Minibinder design against a Pseudomonas phage NinX family protein

Target sequence: MTQATTVTIVVETAELQGAALDWAVAQVVGDRVQILDGGRVHHVDSHGHVESRYQPSTSWSQAGRLMDTHIKRMGDCGEPVAGWDAIPEGKQCFAIAHNGEFATGPTTRVAACRAVVLANLGGTIEVPASLVKP

Starting binder sequence: SKNFTEAERKEINERQAKYIAEIAKEMGLSPQMPIMFNVVTRLSGKDLSREAIRKLMEKGAQGMTAEELLDLLQ

Predicted complex (target, then binder):
């Protein structure tokens, strides 16, 4: 039934963003998803019907369930560490998963998603190449 | 101690961030770790000595997670 395996690439979990991050979250939490043309990730129901966009990294309603069940702490990283020029781009927020793993991101939603993936799948992950923009 | 003023918290945060940056450079840590240690020390609310921060960072470099580090500081 299934077609040939999709080409994958290895991505650092701390750098996951967008659809690749959303897809990785689905693998962790067991949400049923499908990748559509254009590299978008969608919910799929139990009958195989494609539903709305799956985007916990940018949707509070989808991230909220994740935060409630997987995240111990989250918030603002605060001021730059002394001796640094500035907080690195995209690292303004943090999240700590229940197992203690720490991730950052430009928003708490992104940080939380990264922390969940880090805690469950490790510091690198293979993602379908179509989800990573050139 | 427990109830620092806003000015005291600012001074403590700045001093601790300086220690973290210096120690991270000495240890050759990846860029993510100084950010984590800065968050952990601020969440603790404590006024930590340079030696306490070094010991914390050594444990973090040896694999202790952010939450485990916070637990040590409680």
């Amino acid at each position: 039934m299934t077609q040939a395996t999709t080409v994958t690439i290895v991505v650092e979990t701390a750098e996951l963003q967008g659809a690749a991050l959303d897809w990785a979250v689905a693998q962790v939490v067991g949400d049923r998803v499908q990748i559509l043309d254009g590299g978008r990730v969608h919910h799929v129901d139990s009958h195989g019907h494609v539903e709305s966009r799956y985007q916990p990294s940018t949707s509070w309603s989808q991230a909220g369930r994740l935060m409630d069940t997987h995240i111990k702490r989250m918030g603002d990283c605060g001021e730059p560490v002394a001796g640094w020029d500035a907080i690195p781009e995209g690292k303004q927020c943090f999240a700590i998963a229940h197992n203690g793993e720490f991730a950052t991101g430009p928003t708490t939603r992104v940080a939380a998603c990264r922390a969940v993936v880090l805690a469950n799948l490790g510091g690198t992950i293979e993602v379908p190449a179509s989800l990573v923009k050139p | 101690s427990k109830n620092f003023t806003e000015a005291e918290r600012k001074e403590i945060n700045e001093r601790q961030a300086k220690y973290i940056a210096e120690i991270a450079k000495e240890m050759g840590l990846s860029p993510q770790m100084p950010i984590m240690f800065n968050v952990v020390t601020r969440l603790s609310g404590k006024d930590l000595s340079r030696e306490a921060i070094r010991k914390l960072m050594e444990k973090g470099a040896q694999g202790m997670t952010a939450e485990e580090l916070l637990d040590l500081l409680q």

All structures and effects on binding described here were computational predictions, and none was measured.

Mutant 1. The swaps were A17S+G28E+I35L+R42K. In the starting binder, A17 on helix 1 grazed target V81, and loop residue G28 had no steady contact. On helix 2, I35 packed against target C77, P88, K91 and F102, while R42 lay against G78 and hydrogen-bonded to the C77 backbone. The calculation favored this mutant, which became the parent sequence. S17 bonded to the target's A82 backbone, L35 packed on C77, W84 and K91, K42 bonded to the E79 backbone, and E28 remained free. Binder A21 also settled onto A82, while P34 left W84. Anchoring helix 1 may have helped, but no swap could be credited alone.

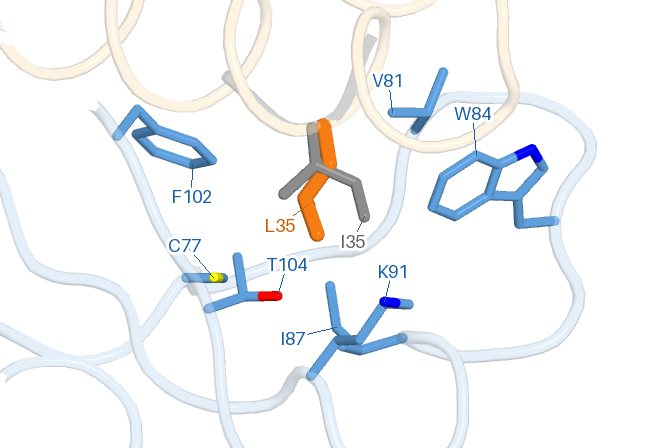
I35L near target C77, W84, K91 and F102, with the old side chain gray, the new one orange and target residues blue. Here and below, any dashes link polar atoms that lie close in one sampled model; the text follows the consensus of the predictions, so the two can differ.

Mutant 2. Q16N shortened a helix 1 side chain that had no steady contact with the target. By the model, the mutant was more likely to bind, and it became the parent sequence. N16 made no steady contact either, although binder K42 moved its hydrogen bond from the target's E79 backbone to that of C77. The contacts offered no clear explanation for the gain.

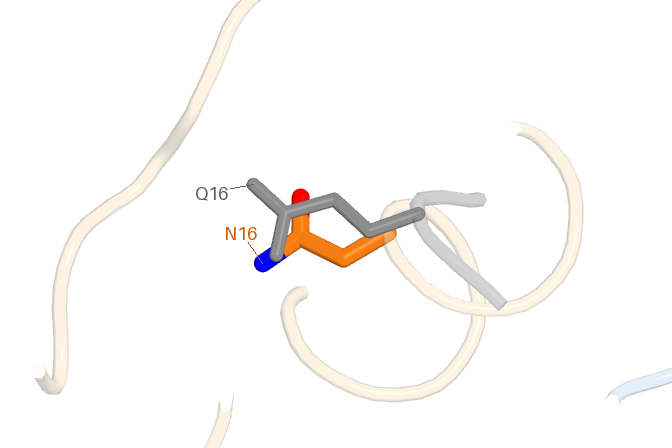
Q16N, with no target residue close enough to be drawn.

Mutant 3. E67Q changed a helix 4 glutamate that packed on target K72 and formed a salt bridge with R73. The calculation strongly disfavored it. Q67 still lay against K72, but the salt bridge was gone, as were the hydrogen bonds from binder N38 and K42 to the target backbone. Because glutamine is nearly the same size as glutamate, the missing negative charge was the likely cause.

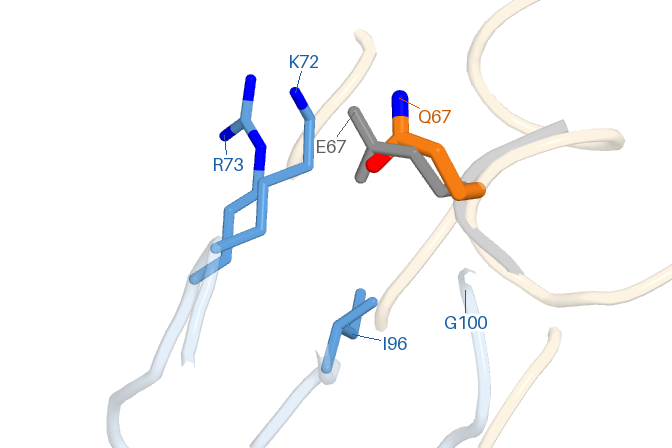
E67Q beside target K72, R73, I96 and G100.

Mutant 4. In Q32F+A66L, the original Q32 on helix 2 only brushed target K91. A66 on helix 4 packed on I96 and F102 and made a backbone-to-backbone hydrogen bond with G100. The model rated this mutant far less likely to bind. F32 reached target F102, and L66 kept its packing partners but lost the G100 bond; binder A21 also left A82. A larger residue at 66 may have held the backbones apart, though F32 could have shared the blame.

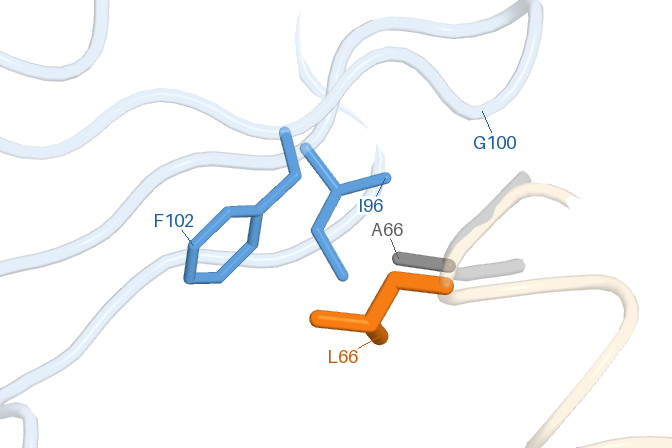
A66L among target I96, G100 and F102.

Mutant 5. S17F+Q32W replaced the serine bonded to the target's A82 backbone and the glutamine at the edge of K91. This pair was heavily disfavored by the calculation. F17 packed on target V81, and W32 found no steady partner. Binder K42 gained a salt bridge with D76, but A21 lost A82, and N38 lost both its bond to the E79 backbone and its packing on V81. The bulky rings, one or both, probably disturbed the fit along this target loop.

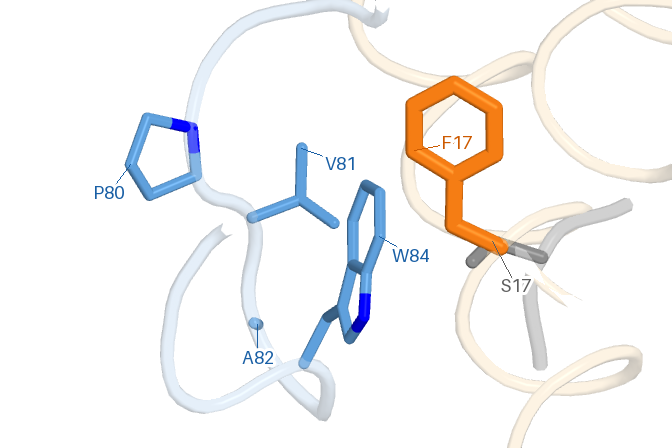
S17F next to target P80, V81, A82 and W84.

Mutant 6. The swaps K18R+L43V changed a helix 1 lysine that skimmed target A82 and a helix 2 leucine that packed on F94. Binding was much less likely, by the model. R18 still only skimmed A82, while V43 made just glancing contact with R73 and F94. Binder E67 added packing on R73, but K42 lost its C77 bond. Valine, shorter and less suited to helices, probably covered F94 poorly, although its effect was not isolated.

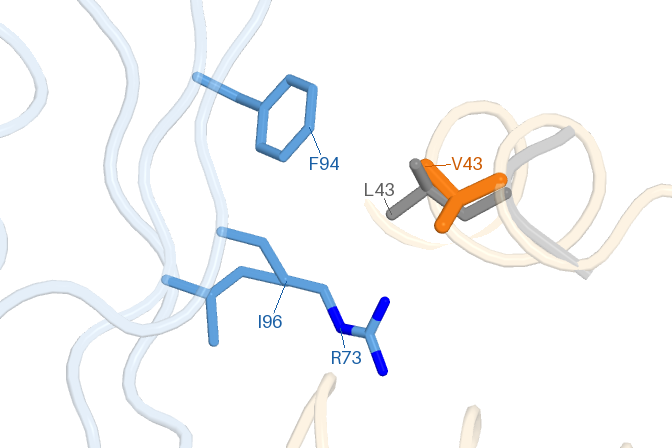
L43V near target R73, F94 and I96.

Mutant 7. L35Y put an aromatic ring in place of the leucine that packed on target C77 and W84. The calculation disfavored it by a wide margin. Y35 lay against W84, P88 and K91 but no longer against C77. Binder P34 regained W84, whereas A21 lost A82 and N38 lost its E79 bond. Tyrosine seemed too large to sit where leucine had, shifting the neighboring contacts.

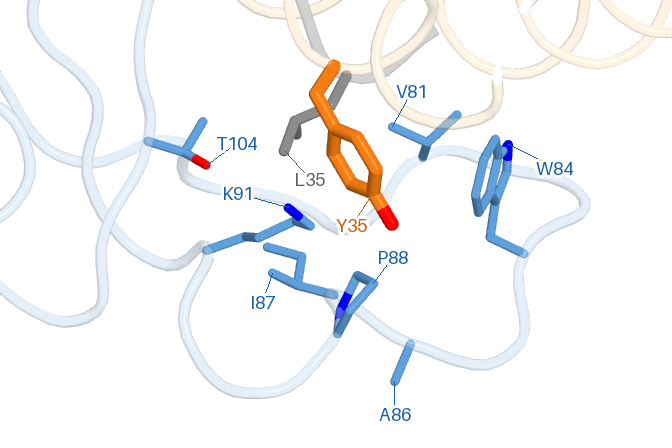
L35Y beside target W84, I87, P88 and K91.

Mutant 8. Before S17G+M36Q, S17 bonded to the target's A82 backbone and M36, on helix 2, packed on F102. The mutant came out far less likely to bind in the model. G17 only grazed V81 and A82, Q36 still lay on F102, and the binder's A21–A82 packing and N38–E79 bond disappeared. Glycine lacks a hydroxyl and tends to loosen helices, while glutamine is a polar partner for an aromatic ring, so either swap could have hurt.

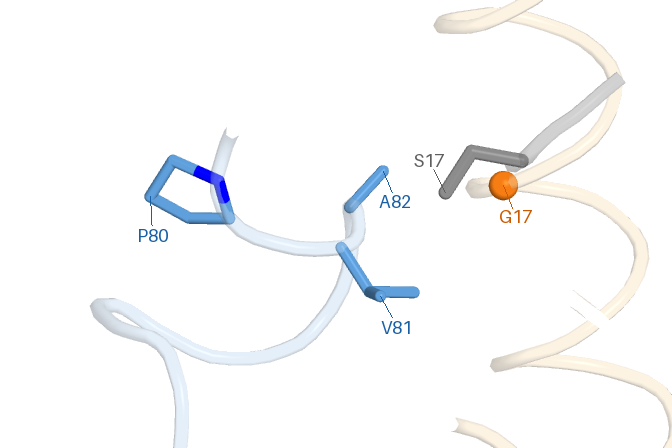
S17G near target P80, V81 and A82.

Mutant 9. S17G+M36G+V39L+A66M changed the serine bonded to target A82, the methionine on F102, the helix 2 valine that packed on C77, F94 and F102, and the alanine set against I96, G100 and F102. The calculation strongly disfavored the combination. The model could not place this binder with confidence, so no new contacts could be read. Adding helix glycines while enlarging closely packed residues may have spoiled both fold and fit.

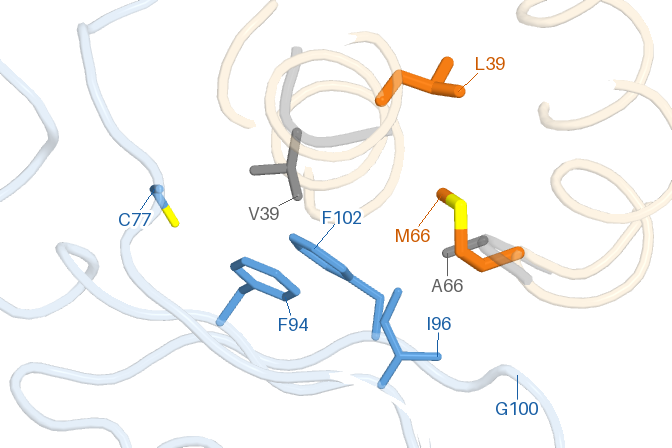
A66M and V39L laid onto the earlier design's pose, with target C77, F94, I96, G100 and F102.

Mutant 10. Q32E+N38M altered the glutamine that brushed target K91 and the helix 2 asparagine that bonded to the E79 backbone and packed on V81. By the model, this mutant was less likely to bind. E32 formed a salt bridge with K91, and M38 packed on C77 and W84. Binder A21 and P34 also met W84, and S17 met V81, but S17 and A21 both lost A82. The new packing apparently did not make up for the lost backbone bonds, though the swaps were not separated.

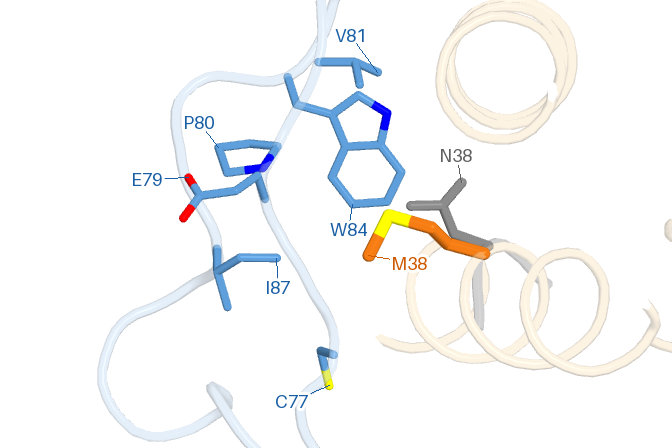
N38M among target C77, E79, V81 and W84.

Mutant 11. L70A trimmed a helix 4 leucine that packed on target R73. It was sharply disfavored by the calculation. A70 had no steady target contact, and no other contact changed. Arginine has a long nonpolar stem beneath its charged tip, and leucine probably mattered because it covered that stem.

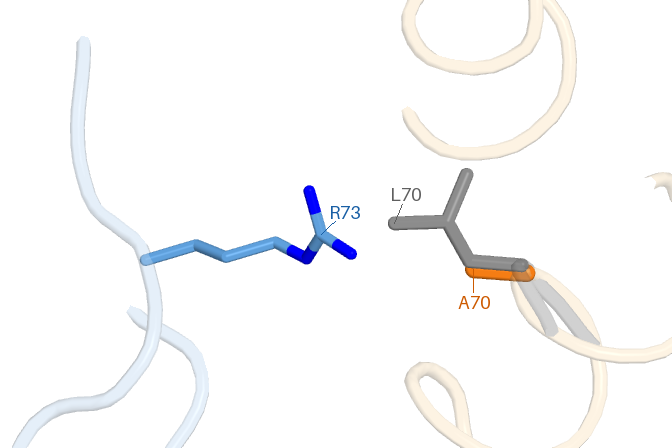
L70A opposite target R73.

Mutant 12. L35Q+L43F replaced the leucine on target C77 and W84 and the leucine on F94. The model judged binding far less likely. Q35 kept C77 but lost W84, F43 still packed on F94, and binder K42 lost its C77 bond. A polar amide may have suited the nonpolar patch poorly, or the larger ring at 43 may have displaced the helix.

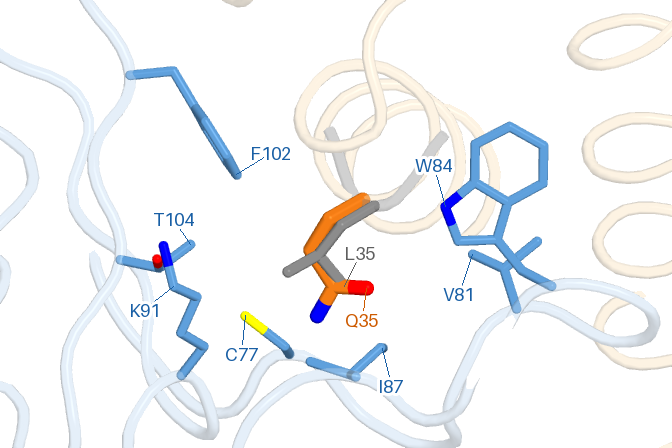
L35Q near target C77, V81, W84 and K91.

Mutant 13. P34A+T41V changed two helix 2 residues: P34 packed on target V81, and T41 had no steady contact. The mutant was favored by the calculation and became the parent sequence. A34 only brushed V81 and W84, V41 stayed clear of the target, and binder P31 now packed on W84. Removing the proline may have let the start of the helix settle differently, but a contribution from V41 could not be excluded.

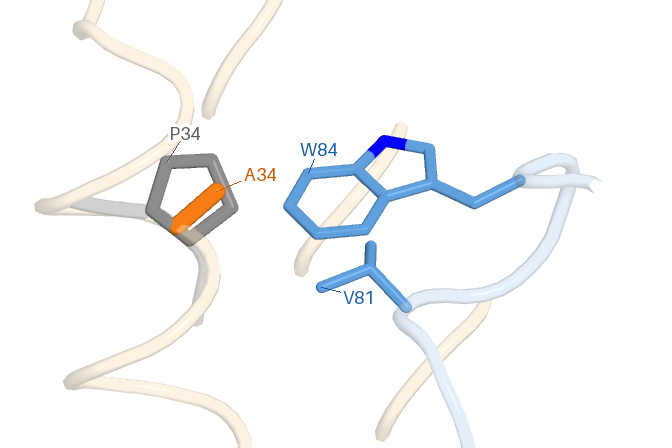
P34A beside target V81 and W84.

Mutant 14. The swaps were Q32N+L35F+M36I+E67M. In the parent sequence, Q32 now hydrogen-bonded to target K91, L35 packed on C77 and W84, M36 lay on F102, and E67 packed on K72 and paired with R73. This mutant was much less likely to bind, by the model, and no reliable binding arrangement emerged. Losing the charge at 67 and placing a ring at 35 echoed mutants 3 and 7, making both plausible causes.

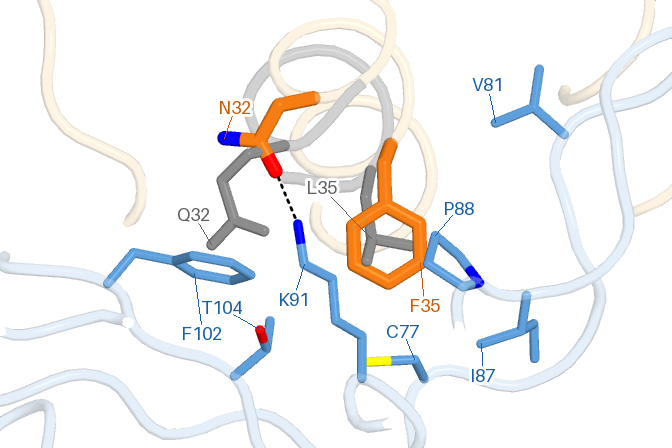
L35F and Q32N near target C77, I87, P88, K91 and F102.

Mutant 15. S17A+Q32E+E67D+L70I changed the residues hydrogen-bonded to target A82 and K91, along with both residues that held R73. The calculation came down heavily against it. A17 lost the backbone bond, binder K18 lost its packing on A82, E32 formed a salt bridge with K91, and I70 still packed on R73. D67 paired with K72 instead of R73. Aspartate may have been too short to reach the arginine, but the other swaps left this uncertain.

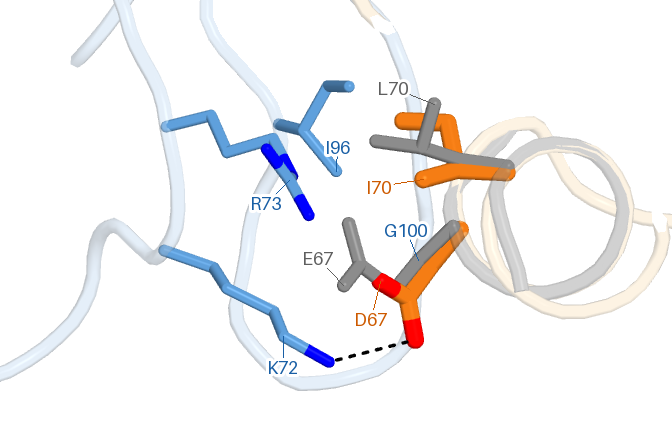
E67D and L70I with target K72, R73, I96 and G100.

Mutant 16. L43S+A66V replaced the leucine on target F94 and the alanine that packed on I96 and F102 and bonded to the G100 backbone. Here the model made binding far less likely. S43 had no steady contact, and binder K42 lost its C77 bond. V66 kept its packing but, like L66 earlier, lost the G100 bond. Too little side chain at 43 and too much at 66 were both reasonable explanations.

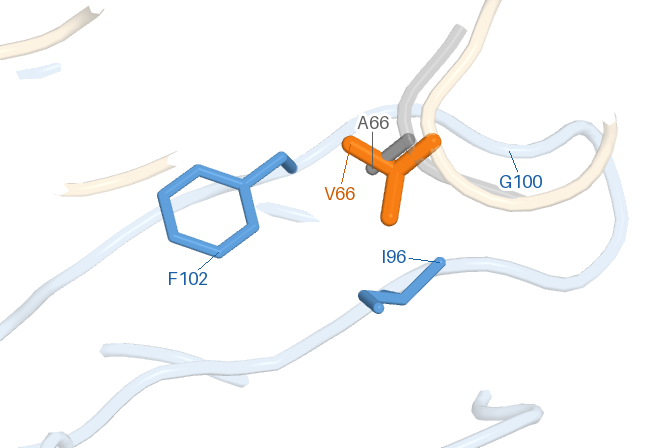
A66V among target I96, G100 and F102.

Mutant 17. N38H changed the asparagine that bonded to the target's E79 backbone and packed on V81. The calculation disfavored it. H38 bonded to the C77 backbone instead and packed on P80 and W84, while binder E67 added a salt bridge with K72. As with M38, new contacts came at the expense of E79 and V81, suggesting that the small amide fitted this loop better.

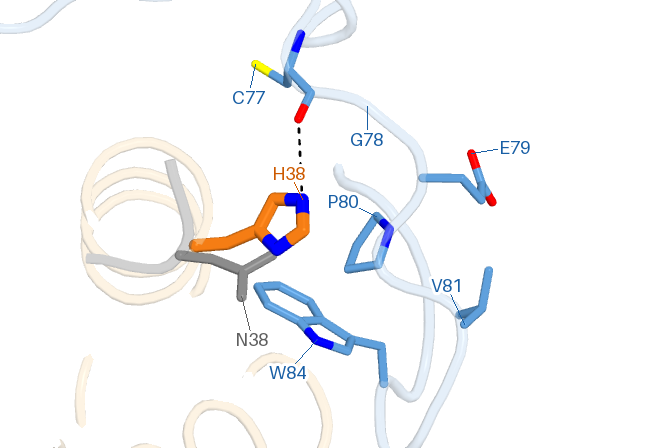
N38H beside target C77, E79, P80, V81 and W84.

The best design was mutant 13, which carried Q16N+A17S+G28E+P34A+I35L+T41V+R42K. By the model, it was far more likely to bind than the starting binder, and its interface was predicted with confidence.

Final binder sequence: SKNFTEAERKEINERNSKYIAEIAKEMELSPQMALMFNVVVKLSGKDLSREAIRKLMEKGAQGMTAEELLDLLQ

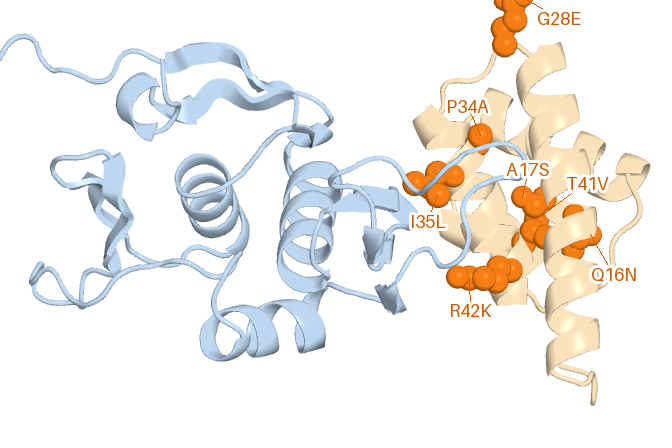
The final complex, with the target pale blue, the binder pale orange and side chains that differ from the start shown as orange spheres.

On the target's strands, the predictions favored a glutamate at binder position 67 to pair with R73 and a leucine at 70 to pack against it, and single swaps supported both. Binder M36, V39, L43 and A66 covered the nonpolar surface formed by target F94, I96 and F102. Combined swaps suggested keeping leucine at 43 and a small residue at 66, where the backbone bonded to G100.

Along the target's loops, the predictions favored a medium aliphatic side chain at binder position 35, against C77 and W84, and polar residues that bonded to the target backbone: S17 to A82, N38 to E79 and K42 to C77. Binder K18 and A21 packed on A82, P31 lay on W84, and Q32 bonded to K91.

The clearest things to avoid, by the calculation, were removing the charge at 67, trimming 70 to alanine, and placing tyrosine at 35 or histidine at 38. Bulky residues at 17, 32 and 66 and added helix glycines were also disfavored, though only in combinations. New packing or salt bridges did not improve predicted binding in mutants that lost the existing hydrogen bonds to the target backbone.